# Side-chain changes in a nanobody designed against an ECF transporter ATPase

A glutamate on one strand of the target accepted hydrogen bonds from two side chains of the starting nanobody (VHH), within an acidic site that extended onto neighbouring helices. The target was the ATP-binding protein of an energy-coupling factor (ECF) transport system from Staphylococcaceae. All structures and binding outcomes described here were computed, and none was measured.

Target sequence: MILLKNISYKYSQSSRYALNHISIDFKKSEFVSIIGHNGSGKSTLVKIIMGILTPTEGEVYIDGEKVTEENYQTIRDKFSIVFQNPDNQFVGATVEDDVAFGLENRGVPHETMKEKVELALKEVGMWEFRTHEPHRLSGGQKQRVAIAGALVTNPDVLIMDESTSMLDPIGRRDILSLLKEIHKKRDTTIIYITHDLTEIEDSDYAYVMNKGEIASEGKVYEIYEDTDVLKESNLVLPFNIELSEALMQGEYMSYEELVKRL

Starting nanobody: QVQLVESGGGLVQPGGSLRLSCVASGFTVSDYTMNWFRQAPGKEREFVAGVTRGAGNTYYADSVKGRFTVSRDDAKNTVYLQMNSLKPEDTGVYYCKRRYGSSGPPLWGQGTQVTVSS

In silico complex, binder last:
Amino acid sequence: MILLKNISYKYSQSSRYALNHISIDFKKSEFVSIIGHNGSGKSTLVKIIMGILTPTEGEVYIDGEKVTEENYQTIRDKFSIVFQNPDNQFVGATVEDDVAFGLENRGVPHETMKEKVELALKEVGMWEFRTHEPHRLSGGQKQRVAIAGALVTNPDVLIMDESTSMLDPIGRRDILSLLKEIHKKRDTTIIYITHDLTEIEDSDYAYVMNKGEIASEGKVYEIYEDTDVLKESNLVLPFNIELSEALMQGEYMSYEELVKRL
Amino acid sequence: QVQLVESGGGLVQPGGSLRLSCVASGFTVSDYTMNWFRQAPGKEREFVAGVTRGAGNTYYADSVKGRFTVSRDDAKNTVYLQMNSLKPEDTGVYYCKRRYGSSGPPLWGQGTQVTVSS
Repeated sequence: MILLKNISYKYSQSSRYALNHISIDFKKSEFVSIIGHNGSGKSTLVKIIMGILTPTEGEVYIDGEKVTEENYQTIRDKFSIVFQNPDNQFVGATVEDDVAFGLENRGVPHETMKEKVELALKEVGMWEFRTHEPHRLSGGQKQRVAIAGALVTNPDVLIMDESTSMLDPIGRRDILSLLKEIHKKRDTTIIYITHDLTEIEDSDYAYVMNKGEIASEGKVYEIYEDTDVLKESNLVLPFNIELSEALMQGEYMSYEELVKRL
Repeated sequence: QVQLVESGGGLVQPGGSLRLSCVASGFTVSDYTMNWFRQAPGKEREFVAGVTRGAGNTYYADSVKGRFTVSRDDAKNTVYLQMNSLKPEDTGVYYCKRRYGSSGPPLWGQGTQVTVSS
């Protein structure tokens, strides 16, 4: 569990706050989405969660323990992150070497490392590519390998930082399906960061960020009901929400509710 | 009966303060995102501030950020708008709105008049 209590943050070079009184409770073993456009504060929020930045105001708690400079190192070891650009994440000459890199930094014995790497690559469907050079993989395959490398240490929290934004639509759907399967099998908390409202369908809970504030929160269907806020946040509405608004004069209805009223 | 009743409006000088209240009846206020809107004479209704369901995260229109504070008192089933450093352009009728929900269309209060004038 990660608890943010009234988090505000101002960069020393700026007169305005990048984050302004944000309260979030990331529950254990949840799939939580954070949605917002560039400049909404998502990147600053990630840095606060990971302990890279100290909040200007408010407090961060992880598993009930307040985050301080004294415990920052231990807390950092609970997280893994998959970044937006697949090419910027590889350090190994082969797929298996790259996945193994995270375990090498933790002093894992060689035989245990081989077992964990095999399981991780099989989980993401990349075992047959284990000896390939990462740079020759498709973008979707690269992100599958990055996910394996992030999961091989068995983290408490996996952060997906706009990790599908550079993929084509098929690749994005495939990665989201993979994350859903992983979430079903593990106790890992997933924090999925995106600007695309169509990608949050499988989330347990979601937060909409705009201008350093939380402008909407709730279960996915509750987010979709908040159409005025979504439009003010410069987010592209999914087609079914646009249709409901046009037909019902701004009232959101799920596909189920639309069918029932028709 | 499900309703929203605003109060606390009035006449105030520029630089003054007012606190608006929105009392909800017939539903639990923390189950919904609650918004404040305002309408000046001859203008369209505009968003002012909101408080999210659940944890109660707050958000503001740029024109009021830093001057207005929205809050929610779950025990009193009430939403507040603290308005500080009021300006003549803040003049208008202030409305409380319950966001959409599975229970039907958005719910509006009747409004309370705020006039900022010397």

Numbering is sequential along each chain, without an antibody scheme. Every change was made in the nanobody, and each variant was built from and compared with the reference, the best design up to that point.

## 1. R53Q and Y100W

Arg53 in CDR2 formed a salt bridge with target Glu222, and Tyr100 in CDR3 rested against target Glu225. With both replaced, the nanobody was predicted to bind much worse, and no reliable pose emerged. Glutamine may have suited its position poorly, or tryptophan may have been too bulky beside the helix.

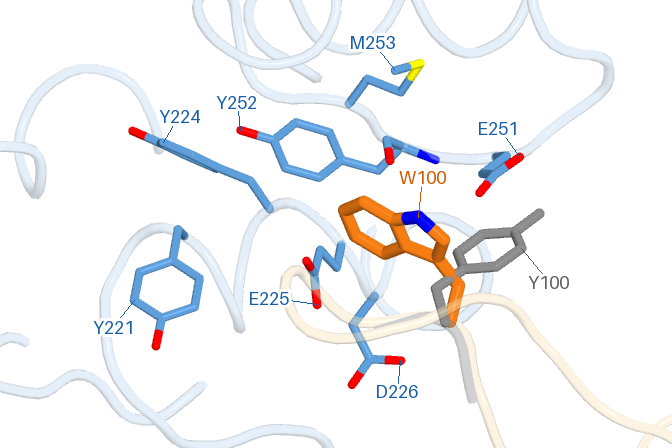
Y100W laid onto the reference pose near Tyr221, Glu225 and Asp226, with the old side chain gray, the new one orange and target residues blue. Only one of the repeated predictions is pictured each time, with dashes for its possible hydrogen bonds; the text follows the consensus of the predictions, so the two can differ.

## 2. A55L and T58N

In CDR2, Ala55 only grazed target Ser23, and Thr58 lay at the margin of target Glu213 and Ile214. Predicted affinity was higher, and this variant became the reference. Leu55 packed along the target strand at Ser23, Ile24 and Asp25, and Tyr100 gained contact with target Tyr221. Asn58 remained peripheral, so burial of the larger leucine was the likelier, though unisolated, cause.

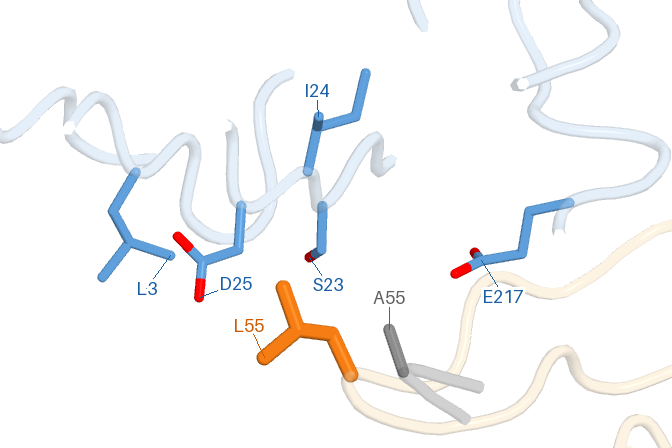
A55L beside target Ser23, Ile24 and Asp25.

## 3. N57Y and R99G

Asn57 in CDR2 hydrogen-bonded to target Glu217 and the Ser23 backbone while packing on Ser23 and Ile214. Arg99 in CDR3 paired with target Asp226 and hydrogen-bonded to Ser216 and the Glu217 backbone. The modelled interaction became far weaker, with no dependable placement. Tyrosine probably could not reproduce the compact amide's bonds, and glycine left no side chain to engage the acidic surface.

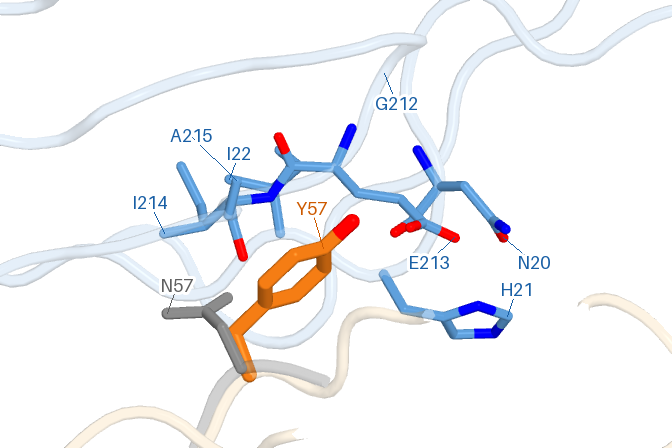
N57Y superimposed on the reference pose near target Ile22, Glu213 and Ile214.

## 4. L55Q and R99P

Leu55 covered target residues 23 to 25, while Arg99 linked the Glu217 strand to Asp226. This variant was predicted to bind far worse and could not be positioned with confidence. Glutamine made position 55 polar, while proline removed a charge and could have distorted CDR3; either might have been responsible.

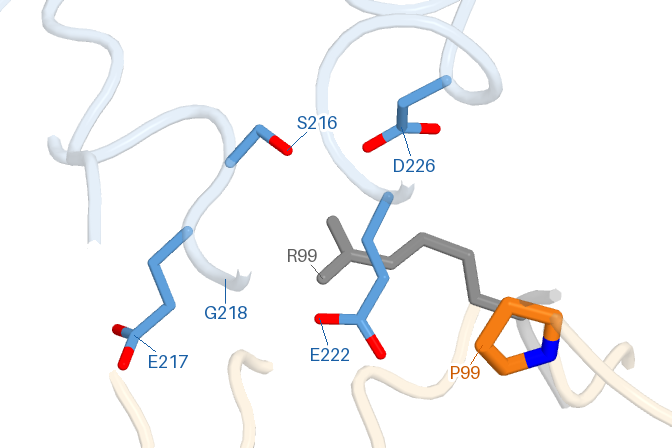
P99 from the R99P change, laid onto the reference pose near target Glu217, Glu222 and Asp226.

## 5. L55H and G101T

Leu55 lay on the Ser23 strand of the target, and Gly101 in CDR3 scarcely reached target Tyr221 and Glu222. Predicted affinity was lower. His55 kept Ser23 and Asp25 but lost Ile24, while Thr101 packed on target Glu222 and Tyr59 on Glu213. The added contacts may not have compensated for the lost hydrophobic packing.

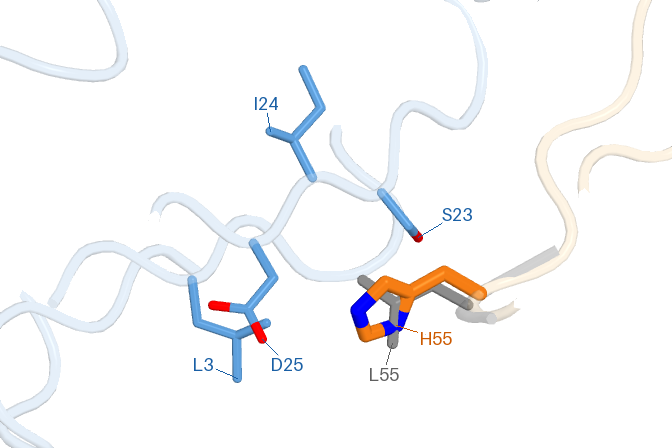
L55H near target Ser23, Ile24 and Asp25.

## 6. T52S and R53M

Thr52 in CDR2 hydrogen-bonded to target Glu217 and packed against it and Ser216; Arg53 bonded to target Tyr205 and Glu222. The result was a much weaker modelled interaction, lacking a credible pose. Serine kept the hydroxyl but lacked the methyl group that may have oriented it, although methionine could also have contributed.

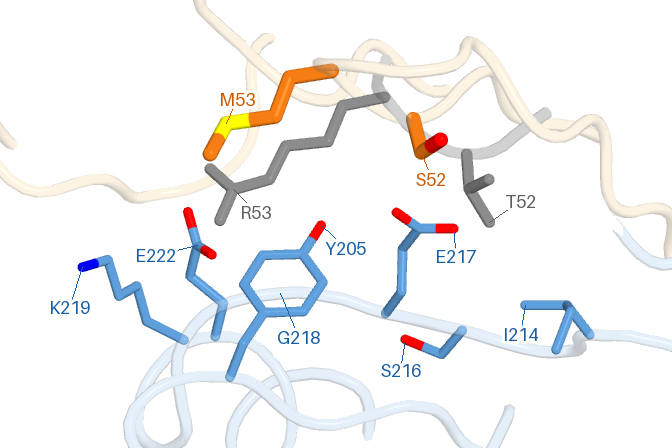
T52S and R53M near target Tyr205, Glu217 and Glu222.

## 7. T52S and N57I

Thr52 and Asn57 both hydrogen-bonded to target Glu217. Replacing them together lowered predicted affinity sharply and left the binding mode unresolved. An isoleucine side chain cannot form hydrogen bonds, so the link between the target's Ser23 and Glu217 strands was probably broken.

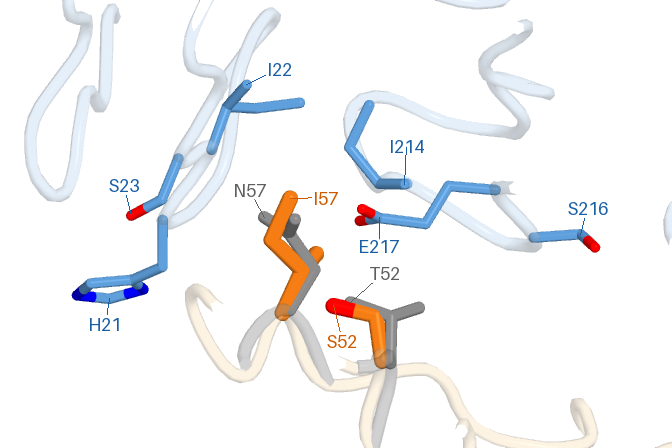
T52S and N57I overlaid on the reference pose near target Ser23, Ile214 and Glu217.

## 8. T52S and L55R

Thr52 sat against target Ser216 and Glu217, and Leu55 against residues 23 to 25. The variant was predicted to bind much worse, and its placement was uncertain. Arginine might have been expected to suit target Asp25, but any such attraction was apparently outweighed by losing the leucine, the threonine or both.

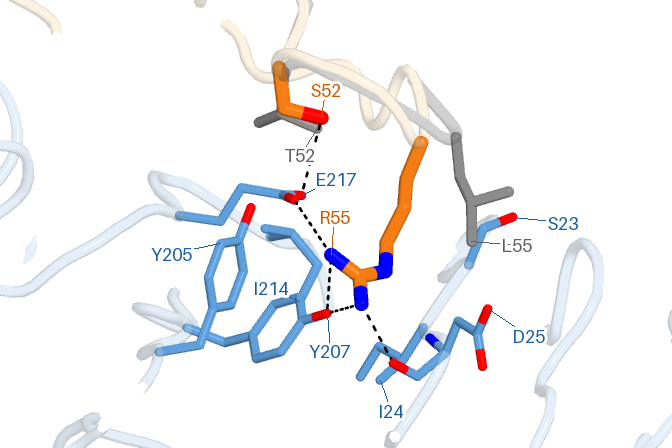
T52S and L55R near target Ser23, Asp25 and Glu217.

## 9. G101S and S102E

Gly101 and Ser102 in CDR3 made only glancing contact with target Tyr221 and Glu222. The modelled interaction grew stronger, and both changes were carried into a new reference. Ser101 and the Glu102 backbone hydrogen-bonded to target Glu222, and Glu102 packed on Lys219. Tyr100 also reached target Glu222, while Thr52 lost its packing on Ser216. The loop had plausibly gained donors for the carboxylate and placed its own acid beside a basic residue.

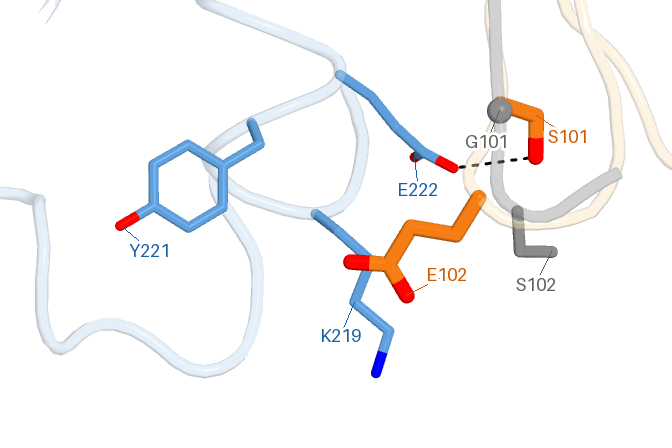
G101S and S102E beside target Lys219, Tyr221 and Glu222.

## 10. T52S and N57I on the new reference

Thr52 and Asn57 still shared target Glu217 when this pair of changes was repeated. Predicted affinity was again far lower, without a trustworthy pose. The added CDR3 bonds apparently could not substitute for those of CDR2.

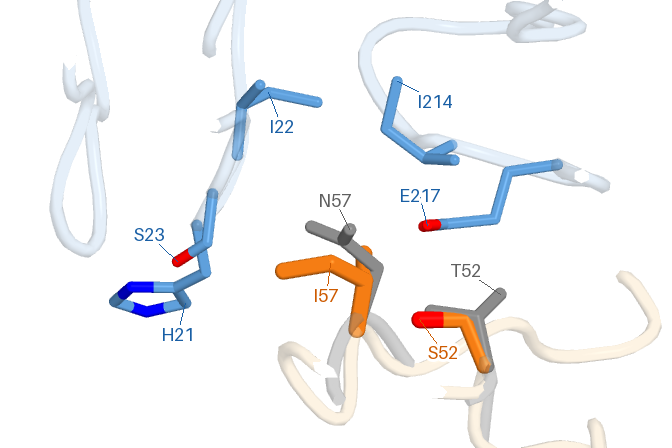
T52S and N57I laid onto the reference pose beside target Ser23, Ile214 and Glu217.

## 11. N57I and N58T

Asn57 bridged target Ser23 and Glu217, whereas Asn58 only brushed Glu213 and Ile214. The modelled interaction weakened greatly, and no convincing complex was obtained. Because Thr58 had been accommodated in the starting design, the result pointed to position 57.

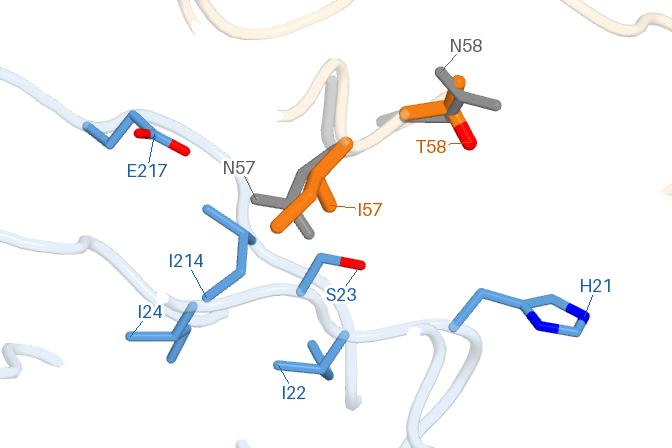
N57I and N58T superimposed on the reference pose near target Ser23, Ile214 and Glu217.

## 12. Y59H and R99H

Tyr59 in CDR2 hydrogen-bonded to target Asn210 and packed on it, Glu213, Ala215 and Val229. Arg99 now formed salt bridges with both Glu222 and Asp226 of the target. Predicted affinity was essentially unchanged, and the reference was retained.

His59 packed on target Asn210 and Ala215 and bonded to Glu213; His99 bonded to the Glu222 backbone and packed on Glu225 and Asp226. Thr52 regained target Ser216, and the Tyr60 backbone bonded to Glu213. These contacts may have offset the lost salt bridges.

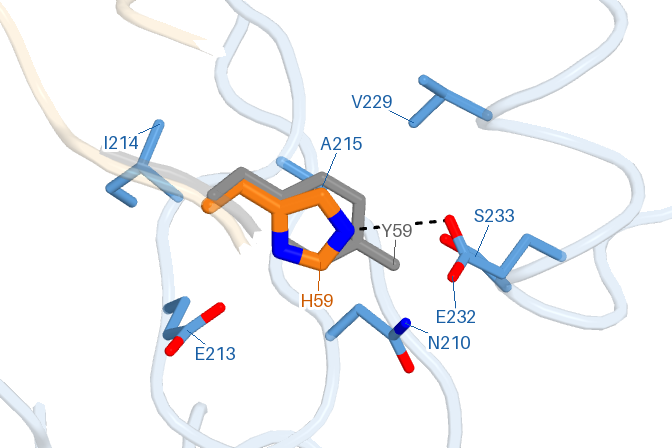
Y59H near target Asn210, Glu213, Ala215 and Val229.

## 13. Y59R and S101Y

Tyr59 lay between target Ala215 and Val229, and Ser101 bonded to target Glu222. This nanobody was predicted to bind far worse, with no well-defined orientation. A flexible cation may have fitted the partly nonpolar patch badly, or tyrosine may have crowded the helix.

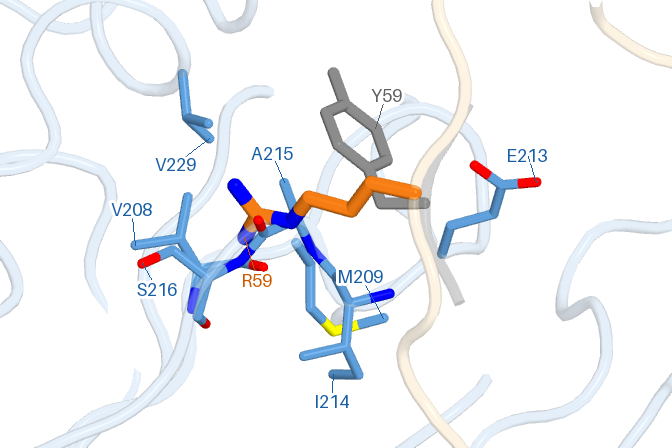
Y59R overlaid on the reference pose near target Glu213, Ala215 and Val229.

## 14. N57S and S101A

Asn57 bonded to target Ser23 and Glu217, and Ser101 to target Glu222. Shrinking both gave much lower predicted affinity and no secure pose. Serine was probably too short to span the two strands, and alanine had no hydroxyl to offer.

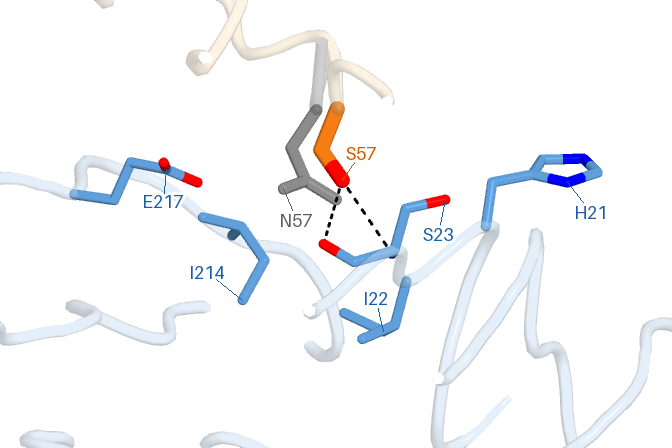
N57S near target Ser23, Ile214 and Glu217.

## 15. Y100R and E102L

Tyr100 packed on target Glu222 and Glu225, while Glu102 contacted Lys219 and Glu222. The modelled interaction became weaker. Arg100 formed salt bridges with target Glu225 and Glu251, and Leu102 moved onto Tyr221. However, Ser101 lost its bond to target Glu222, Arg99 its packing there, and framework Phe37 its contact with Asp228. The new ion pairs seemed not to repay the disrupted network.

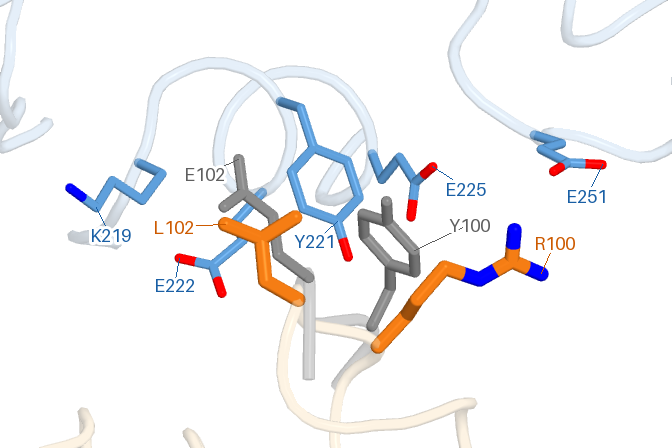
Y100R and E102L among target Lys219, Tyr221, Glu222, Glu225 and Glu251.

## 16. R53A and Y59F

Arg53 bonded to target Tyr205 and Glu222, and the Tyr59 hydroxyl group was lost along with it in this variant; that tyrosine had bonded to target Asn210. The variant was predicted to bind better and became the reference. Ala53 made only faint contact with target Glu217, while Phe59 kept the tyrosine's packing and added Glu232.

The ring may have settled more closely, and CDR3 already engaged Glu222, but the contacts did not fully explain the gain. Arg53 was dispensable here, suggesting that variants 1 and 6 suffered from the residues introduced more than from the lost salt bridge.

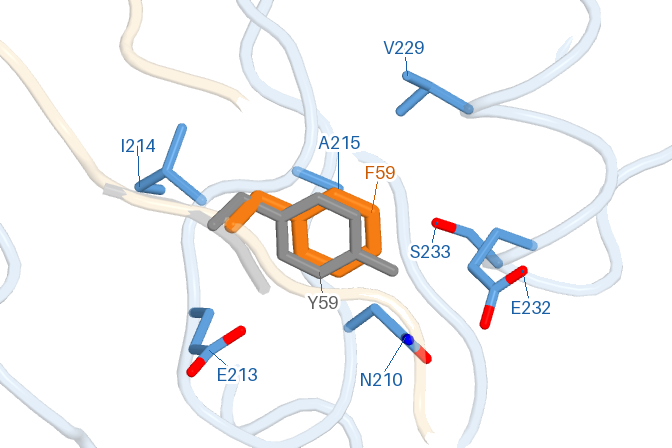
Y59F near target Asn210, Ala215, Val229 and Glu232.

## 17. N57H and E102Y

Asn57 joined the target's Ser23 and Glu217 strands, and Glu102 lay against Lys219 and Glu222. Predicted affinity fell steeply, and the nanobody adopted a different pose. His57 made no persistent contact, while Tyr102 bonded through its backbone to target His110 and packed on Lys114. Disturbing both loops probably released the original site.

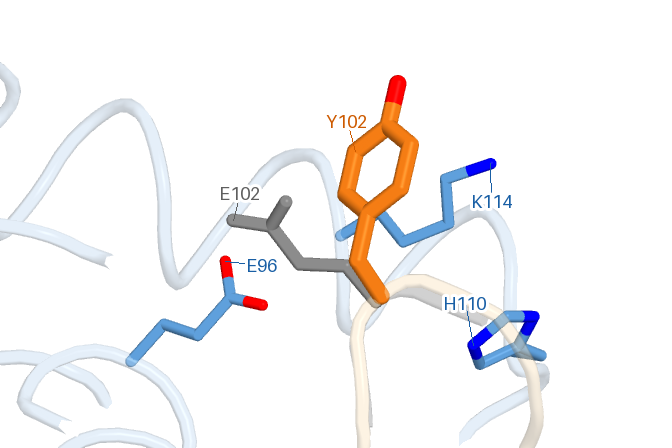
E102Y near target Glu96, His110 and Lys114, with the earlier binder laid onto the new pose.

## The best design and what the target favors

Variant 16 was the best overall, carrying R53A, A55L, T58N, Y59F, G101S and S102E. It was predicted to bind far better than the starting nanobody, with a confidently modelled interface.

Final nanobody: QVQLVESGGGLVQPGGSLRLSCVASGFTVSDYTMNWFRQAPGKEREFVAGVTAGLGNNFYADSVKGRFTVSRDDAKNTVYLQMNSLKPEDTGVYYCKRRYSESGPPLWGQGTQVTVSS

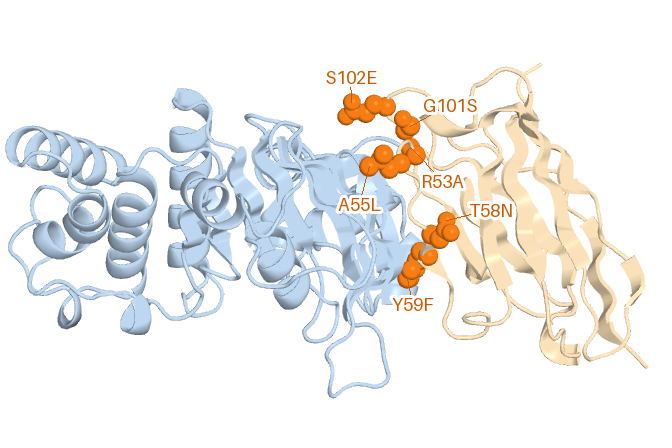
The final complex, with the target pale blue, the nanobody pale orange and the changed side chains as orange spheres.

Because changes came in pairs, preferences at single positions remained inferences. In CDR2, the predictions favored Thr52 and Asn57 as compact donors to target Glu217, leucine at 55 over Ser23 and Ile24, and a ring at 59 against Ala215 and Val229. Position 53 could be small.

In CDR3, they favored Arg99 between target Glu222 and Asp226, with histidine tolerated alongside His59. Tyr100 against the helix, a small donor at 101 for Glu222, and Glu102 beside Lys219 completed the loop. In the framework, Phe37 and Phe47 packed on target Asp228 and Val229, while Asp62 and Lys65 paired with Lys211 and Glu213.

The predictions argued against replacing Thr52 or Asn57, making position 55 polar, or placing glycine or proline at 99. Despite the site's acidity, no variant that introduced arginine raised predicted affinity; close packing and well-placed hydrogen bonds were favored over added positive charge.